The binder covered a stretch of strands and loops on its target, a bacterial DUF1579 domain-containing protein. This surface offered leucines and aromatic rings interspersed with charged side chains, and the 77-residue minibinder met it with two helices and the long loop between them.

Target sequence: MAADDFAFLHGTWTIANRRLKTRLAGADDWEEFSSKAVIRPLFGGAANIEEIHYPAEGAYGLTLRLYDAEKDIWSLHWATSEGRLFPPVQGRFTEGIGLFEGDDEHRGTPVRVRFTWTPGGPDSARWEQAFSADGGLTWELNWVMEFSRSAPAEGTG

Starting binder: MKITPEDREILEEALELIKRGRKLFLQTKFSPPNDGSFSDPSPPYSDSPEAIAAFKERRKRNYLLMKRVIEELLARQ

Structure prediction before any mutation:
């Protein structure tokens, strides 16, 4: 069932991050850092919530993923502990790959945002973010997360 | 699909997290934020009053959307 599309993500993860610092400029100034996430199902799996911690940044992220069975679409809503909340992205899984898009802006310019989820084996997954400044004709990858499943941490909420 | 007590507790924690983040944002002297958050856009591209106002309005709009989404889920009985 499509509501199970994110079942591969349930659990606790250590994440290797690569993120581009200067976006939409053809730059290659990538930074690397780690994070940890706990992803829990809601409503029997028709939604899920992710709490992610970035120790080097001292910040947390929250992602709420909601499945609409009537439209067969997921909506992904995300925010940070520093009060940043972002416009949602929407999409679905096709042949095992999740593609989600939405609108945002970068430095005052409209952009399309794309998330790509690629499940790996039972203990791995990949998430990618890309921006387009030309209405989706070309895309610049700017953030990659490599998920590795880990044991639940004590006291993780 | 109805909300369970466990789902309610998790969603109430999430709502509290975004409210605390909003409160911190409103209390912070406006300056470029650290880029440890997860996507751009970050602070406004200029110091003009218009760019600052647009930035603050975008943050408010996005906060109210996320808050409404969580509150609507919590209202399921």
């Amino acid at each position: 069932m499509a509501a199970d599309d994110f079942a591969f993500l349930h659990g606790t993860w250590t994440i290797a991050n690569r993120r581009l610092k200067t976006r939409l400029a053809g730059a290659d100034d990538w930074e690397e850092f780690s994070s940890k996430a706990v992803i829990r199902p809601l409503f029997g799996g028709a939604a899920n919530i992710e709490e992610i911690h970035y120790p080097a940044e001292g910040a947390y992220g929250l992602t709420l993923r909601l499945y609409d069975a009537e439209k067969d679409i997921w909506s992904l809503h995300w925010a940070t502990s520093e009060g940043r909340l972002f416009p949602p992205v929407q999409g679905r899984f096709t042949e095992g790959i999740g593609l989600f898009e939405g609108d945002d802006e970068h430095r005052g310019t409209p952009v399309r945002v794309r998330f790509t989820w690629t499940p790996g084996g039972p203990d791995s997954a990949r998430w990618e973010q890309a921006f387009s400044a030309d209405g989706g004709l070309t895309w610049e990858l700017n953030w990659v997360m490599e998920f590795s499943r880990s044991a639940p941490a004590e006291g993780t909420g | 699909m109805k909300i369970t007590p466990e789902d309610r507790e998790i969603l109430e924690e999430a709502l509290e997290l975004i409210k605390r983040g909003r409160k911190l944002f409103l209390q912070t002297k406006f300056s470029p934020p650290n880029d440890g958050s997860f996507s751009d856009p970050s602070p406004p591209y200029s110091d003009s009053p218009e760019a600052i106002a647009a930035f603050k309005e975008r943050r408010k709009r996005n906060y109210l959307l996320m808050k409404r989404v969580i509150e609507e889920l919590l209202a399921r009985q």

All structures and binding effects described here were computed, and none was measured in an experiment. Each variant was made from the working design, meaning the best so far, and compared with it. Residues belong to the binder unless identified as the target's.

## Ile3 to Trp

Replacing Ile3 with Trp was predicted to leave the stability of the complex about the same. Both side chains rested against target Phe43 from the binder's N-terminal loop, so the larger ring seemed to add little. The starting binder remained the working design.

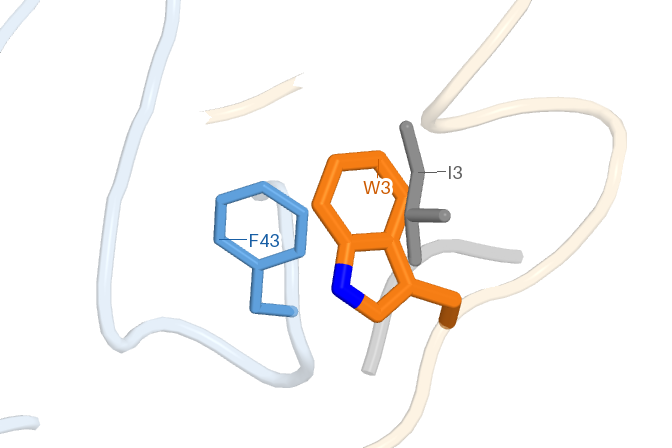
Ile3 to Trp beside target Phe43, with the old side chain gray, the new one orange and the target residue blue. In every panel, a dashed line is a polar contact in that particular model; the text goes by what most predictions agree on, which may be fewer bonds.

## Asn34 to Arg

Asn34 to Arg was predicted to destabilize the complex and was dropped. Neither residue made lasting contact with the target from this site in the long loop. Elsewhere Leu11 lost target Phe43, but the contacts offered no clear explanation.

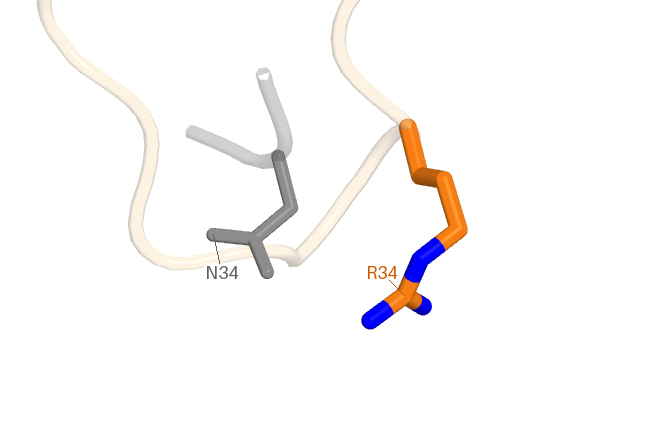
Asn34 to Arg, with the old binder laid onto the new pose.

## Asp7 to Lys

A large destabilization was predicted for Asp7 to Lys, so Asp stayed. From the first helix, Asp7 had touched target Leu42 and hydrogen-bonded to the backbone of target Phe43. The variant could not be placed reliably on the target. A carboxylate can accept a hydrogen bond from a backbone amide while charged lysine cannot, which may explain the loss.

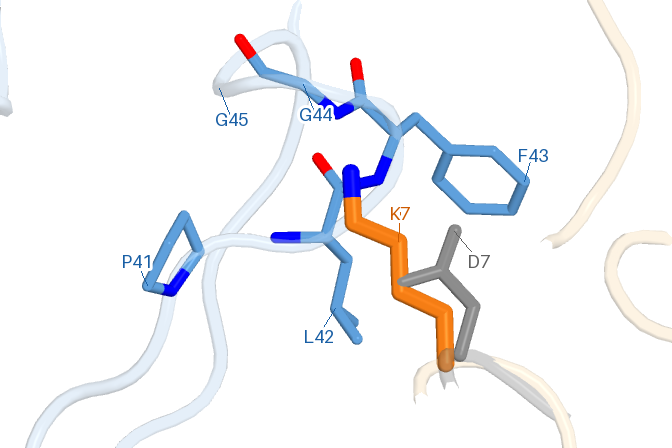
Asp7 to Lys, laid onto the earlier pose near target Leu42, Phe43 and Gly44.

## Arg22 to Gln

Changing Arg22 to Gln was predicted to destabilize the complex, and Arg was retained. This first-helix arginine only grazed target Gly83, and glutamine made no consistent contact. So small a difference did not account for the result.

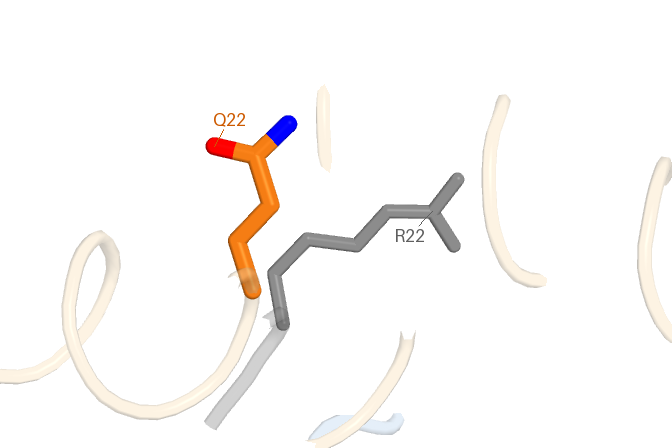
The site of Arg22 to Gln.

## Ser39 to Ile

Ser39 to Ile was predicted to stabilize the complex greatly, and the variant became the working design. In the long loop, serine had lain against target Trp78 and Phe86, whereas isoleucine settled against target Tyr54 and Thr80. A branched hydrocarbon suits an aromatic ring and a threonine methyl group, and probably seated the loop better. Phe25 and Phe55 also gained contact with target Arg84, while Arg59 no longer sat close to that like charge.

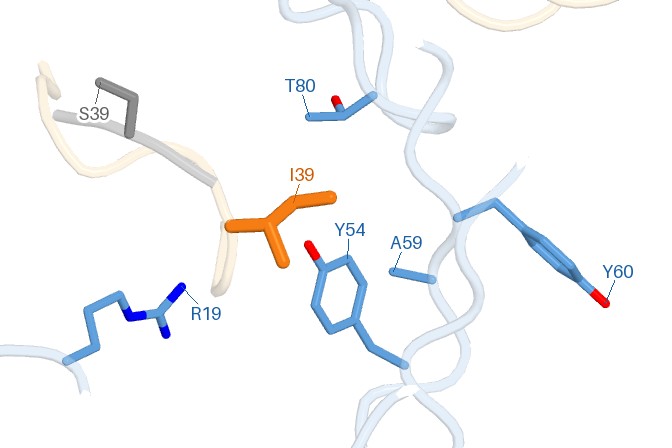
Ser39 to Ile near target Tyr54, Tyr60 and Thr80, with the old binder laid onto the new pose.

## Leu11 to Phe and Ile70 to Glu

Together, Leu11 to Phe and Ile70 to Glu were predicted to destabilize the complex severely, and both were discarded. Leu11 had nestled against target Leu42 and Phe43, while Ile70, in the second helix, brushed target Leu64. No dependable binding arrangement emerged. Crowding by the ring or a charge beside a nonpolar surface could have been responsible, but the effects were not separated.

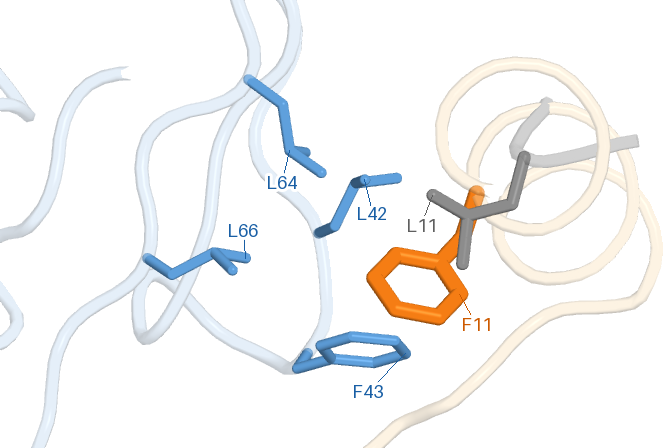
Leu11 to Phe with target Leu42, Phe43, Leu64 and Leu66.

## Ala14 to Trp and Leu73 to Gly

Pairing Ala14 to Trp with Leu73 to Gly was predicted to destabilize the complex strongly, and neither was kept. Ala14 had touched only target Leu62, and tryptophan also reached target Ile49, Glu50, Thr63 and Leu64. Glycine, however, gave up Leu73's contacts with target Phe43 and Leu66. The tryptophan may have been too bulky, or glycine may have left a gap and loosened the second helix.

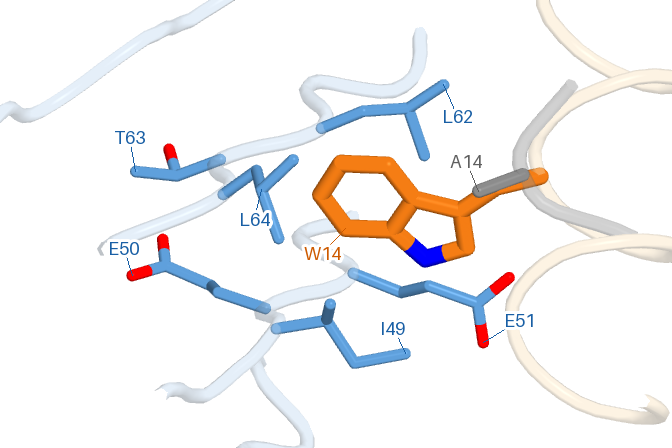
Ala14 to Trp among target Ile49, Glu50, Leu62, Thr63 and Leu64.

## Met1 to Ala and Val69 to Asn

For Met1 to Ala with Val69 to Asn, the prediction was a greatly destabilized complex, so the working design stood. Position 1 still touched target Phe43. Val69 had lightly met target Leu64, Leu66 and His77, while asparagine lay against that Leu66 and hydrogen-bonded to the histidine. Burying an amide near leucines may have cost more than the bond returned, although neither substitution was tested alone.

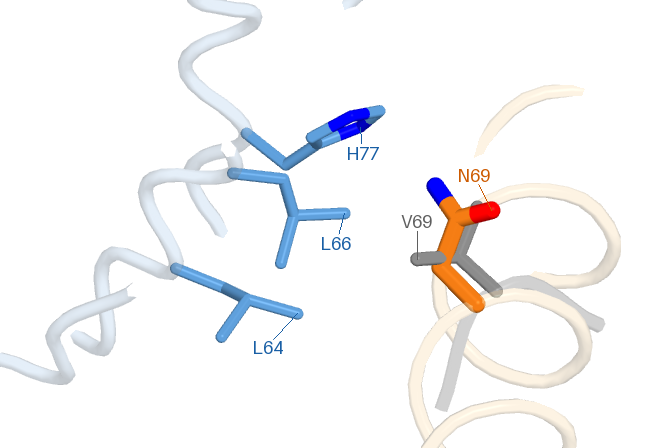
Val69 to Asn beside target Leu64, Leu66 and His77.

## Lys2 to Arg

Lys2 to Arg made no appreciable difference to predicted stability and was not adopted. Both residues were positively charged, and both merely skimmed target Phe43.

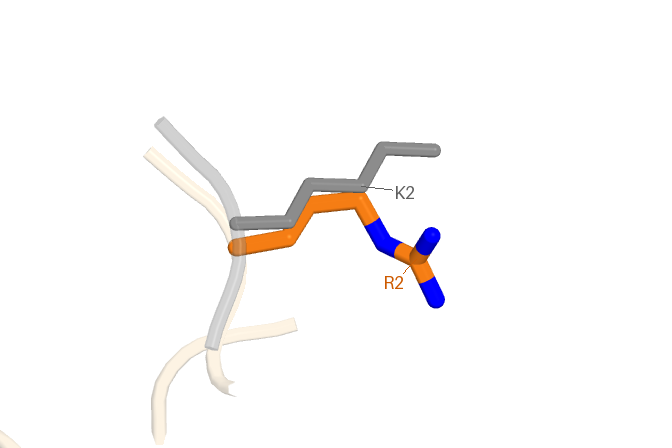
The site of Lys2 to Arg.

## Phe25 to Arg

Substituting Arg for Phe25 was predicted to destabilize the complex greatly, and Phe was kept. Its ring had extended from the first helix over target Gly83 and Arg84. Arginine instead formed a salt bridge with target Glu82, the binder shifted, and Gly21 lost its backbone hydrogen bond to target Gly83. The new charge pair apparently could not replace the ring's fit against this loop.

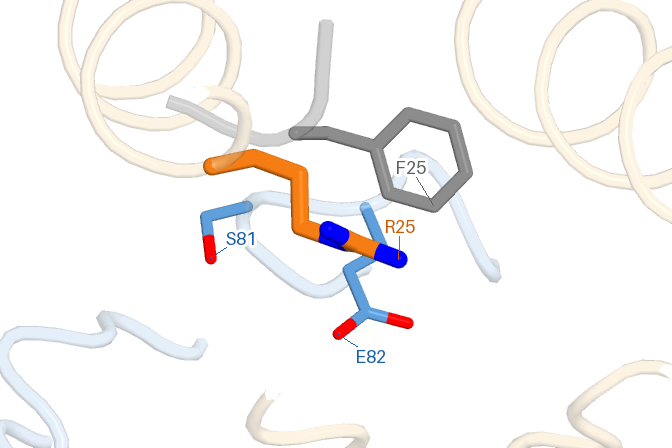
Phe25 to Arg near target Ser81 and Glu82, with the old binder laid onto the new pose.

## Phe25 to Trp

Phe25 to Trp was predicted to destabilize the complex and was set aside. Tryptophan only brushed target Glu82 and Gly83, giving up the contact with target Arg84, and the Gly21 hydrogen bond again disappeared. Together with the arginine variant, this suggested that the site favored phenylalanine's size and shape, and that an aromatic ring alone was insufficient.

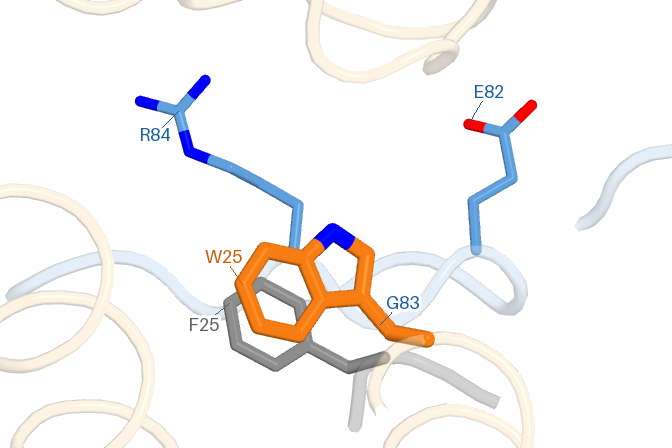
Phe25 to Trp beside target Glu82, Gly83 and Arg84.

## Arg22 to Gln with Ile39 present

In the design carrying Ile39, Arg22 to Gln was predicted to destabilize the complex strongly and was again rejected. The faint contact with target Gly83 vanished as before. This time Leu17, Phe55 and Arg59 also lost target Leu62, Arg84 and Phe86, respectively. Arg22 may have supported the interface indirectly, although its own contacts did not show how.

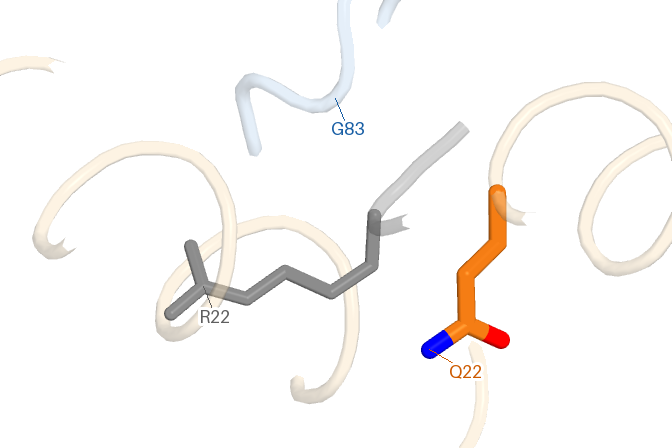
Arg22 to Gln near target Gly83.

## Asp40 to Arg

Destabilization was predicted for Asp40 to Arg, so Asp remained. In the working design, this loop aspartate lay against target Phe86 and formed a salt bridge with target Arg84. Arginine kept only a glancing contact with the latter, probably because the charge reversal turned attraction into repulsion.

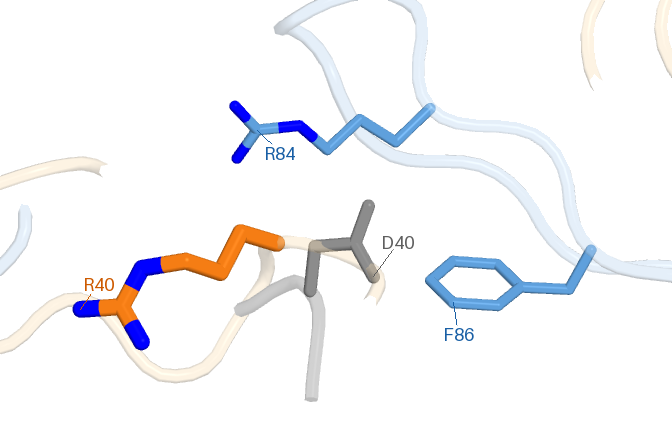
Asp40 to Arg with target Arg84 and Phe86.

## Asn62 to Trp

Exchanging Asn62 for Trp was predicted to destabilize the complex severely, and the variant was dropped. From the second helix, asparagine had hydrogen-bonded to the backbone of target Leu85 and fitted against target Leu85, Phe86 and Pro87. Tryptophan touched target Leu85, Pro87 and Pro88 without that bond. A compact amide seemed better matched to the backbone here than a large ring.

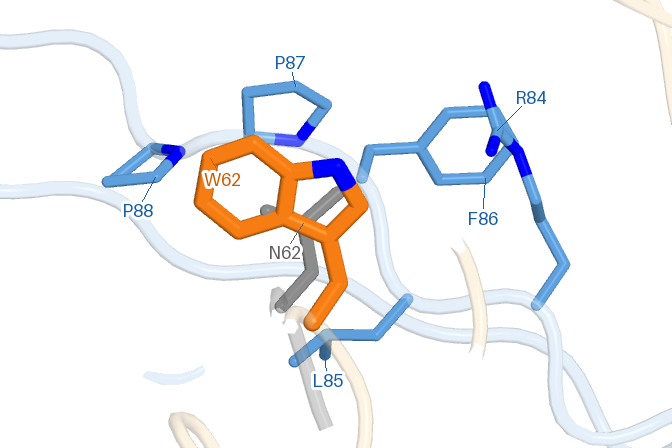
Asn62 to Trp along target Arg84 through Pro88.

## Phe30 to Gln

Phe30 to Gln brought a large predicted destabilization and was not carried forward. From the long loop, the ring had leaned on target Arg84, whereas glutamine found no lasting partner. Phe25's contact and Asp35's salt bridge with that arginine were also lost. Aromatic rings pair well with arginine's flat, charged group, and Phe30 may have helped organize the cluster.

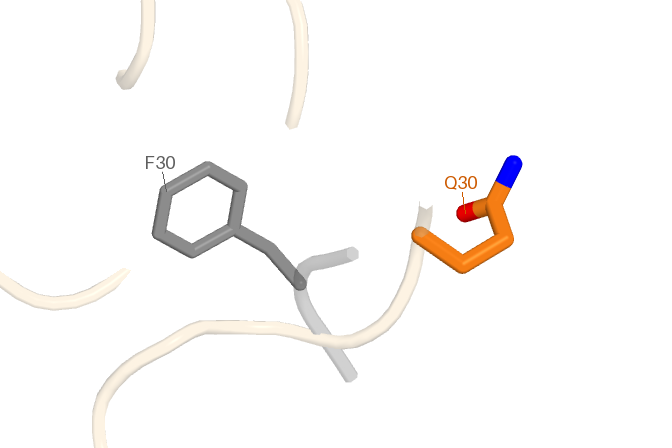
Phe30 to Gln, with the old binder laid onto the new pose.

## Leu17 to Phe

Replacing Leu17 with Phe was predicted to stabilize the complex, and Phe17 joined Ile39 in the working design. From the first helix, leucine had reached only target Leu62. Phenylalanine kept that contact and spread across target Tyr60, Gly61, Ala79, Thr80 and Ser81. The small residues there probably left room for a flat ring. The gain came despite loss of the Gly21 hydrogen bond to target Gly83, so that bond appeared dispensable.

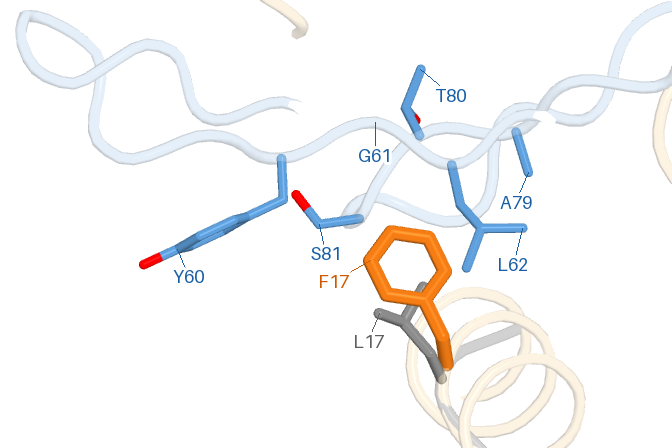
Leu17 to Phe among target Tyr60, Gly61, Leu62, Ala79, Thr80 and Ser81.

## Tyr45 to Ala and Arg59 to Asn

Together, Tyr45 to Ala and Arg59 to Asn were predicted to stabilize the complex, and both entered the working design. In the long loop, alanine retained only a trace of tyrosine's contact with target Arg107 and Gly108. In the second helix, Arg59 had rested on target Phe86, whereas asparagine hydrogen-bonded to target Arg84 and the backbones of target Gly83 and Leu85. Asp40 also gained a salt bridge with target Arg23. The new bonds offered a plausible explanation, but neither substitution could be credited alone.

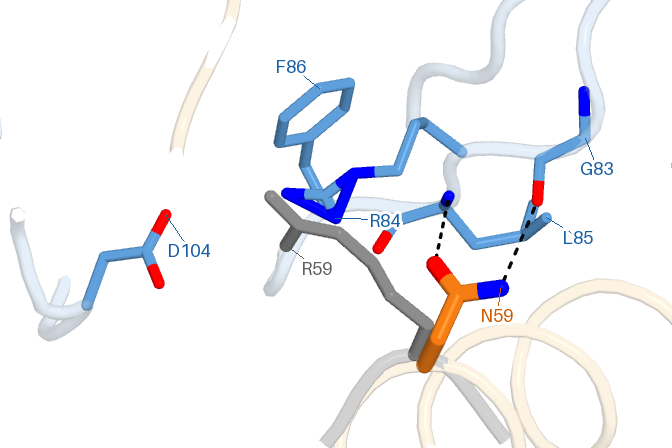
Arg59 to Asn near target Gly83, Arg84, Leu85 and Phe86.

## Ile3 to Leu and Arg76 to Pro

Predicted stability was essentially unchanged by Ile3 to Leu with Arg76 to Pro, and neither was adopted. Leucine preserved the contact with target Phe43, as tryptophan had earlier. Near the C terminus, proline lost Arg76's contact with the same ring, suggesting that it mattered little, unless the substitutions offset each other.

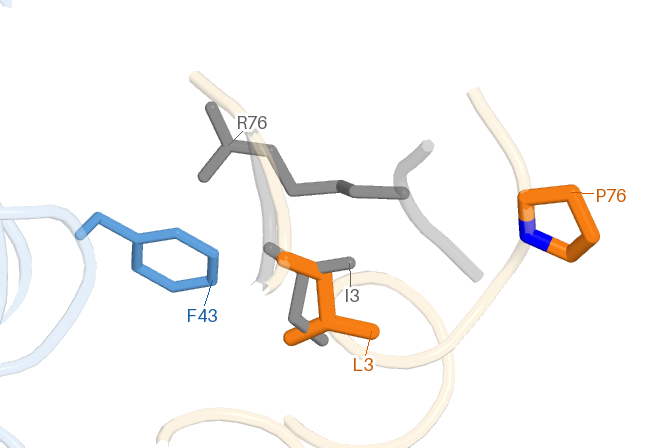
Ile3 to Leu and Arg76 to Pro around target Phe43.

## Ser37 to Ala

Ser37 to Ala was predicted to be roughly neutral, and Ser stayed. The loop serine had lain against target Arg84, while alanine only grazed target Glu82 and Arg84. The hydroxyl therefore seemed to contribute little.

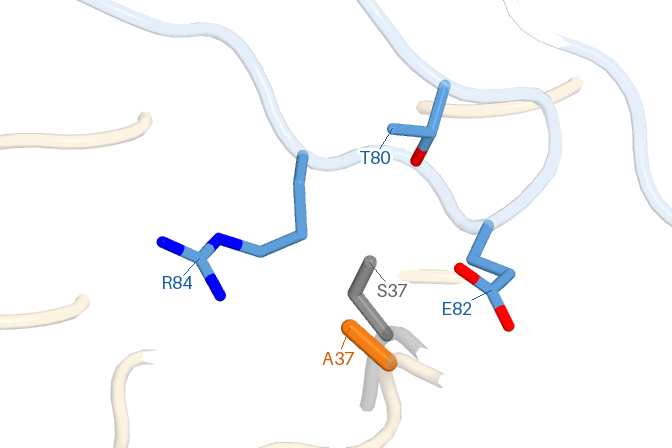
Ser37 to Ala near target Thr80, Glu82 and Arg84.

## What the target wanted from a binder

The best design overall carried Leu17 to Phe, Ser39 to Ile, Tyr45 to Ala and Arg59 to Asn. It was predicted to form a far more stable complex than the starting binder, with a confidently modelled interface.

Final binder: MKITPEDREILEEALEFIKRGRKLFLQTKFSPPNDGSFIDPSPPASDSPEAIAAFKERNKRNYLLMKRVIEELLARQ

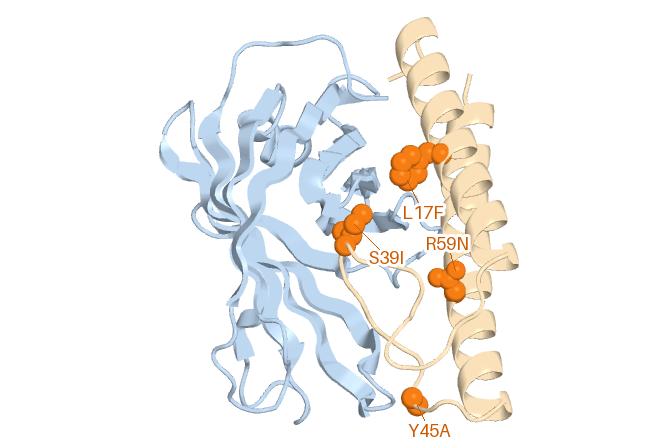
The whole final complex, with the target pale blue, the binder pale orange and side chains that differ from the start as orange spheres.

The predictions favored nonpolar side chains over the target's strands: a branched one at position 39 against target Tyr54 and Thr80, and a phenyl ring at 17 over target Gly61 and Leu62. They also favored keeping Leu11, Ala14, Val69, Ile70 and Leu73 near target Phe43 and the neighboring leucines, although that evidence came only from paired substitutions.

At the target's loops, the predictions favored short polar side chains that bonded to backbone: Asp7 at target Phe43, Asn62 at target Leu85 and probably Asn59 beside it. Phenylalanine was preferred at 25 and 30, near target Arg84, and aspartate at 40, within reach of a target arginine. Positions 2, 3 and 37 tolerated the substitutions tried.

The predictions argued against positive charge at 7, 25, 34 or 40, tryptophan at 25 or 62, and glutamine at 22 or 30. They also favored caution with residues such as Arg22 and Asn34, whose replacement was costly even though they made little or no contact with the target.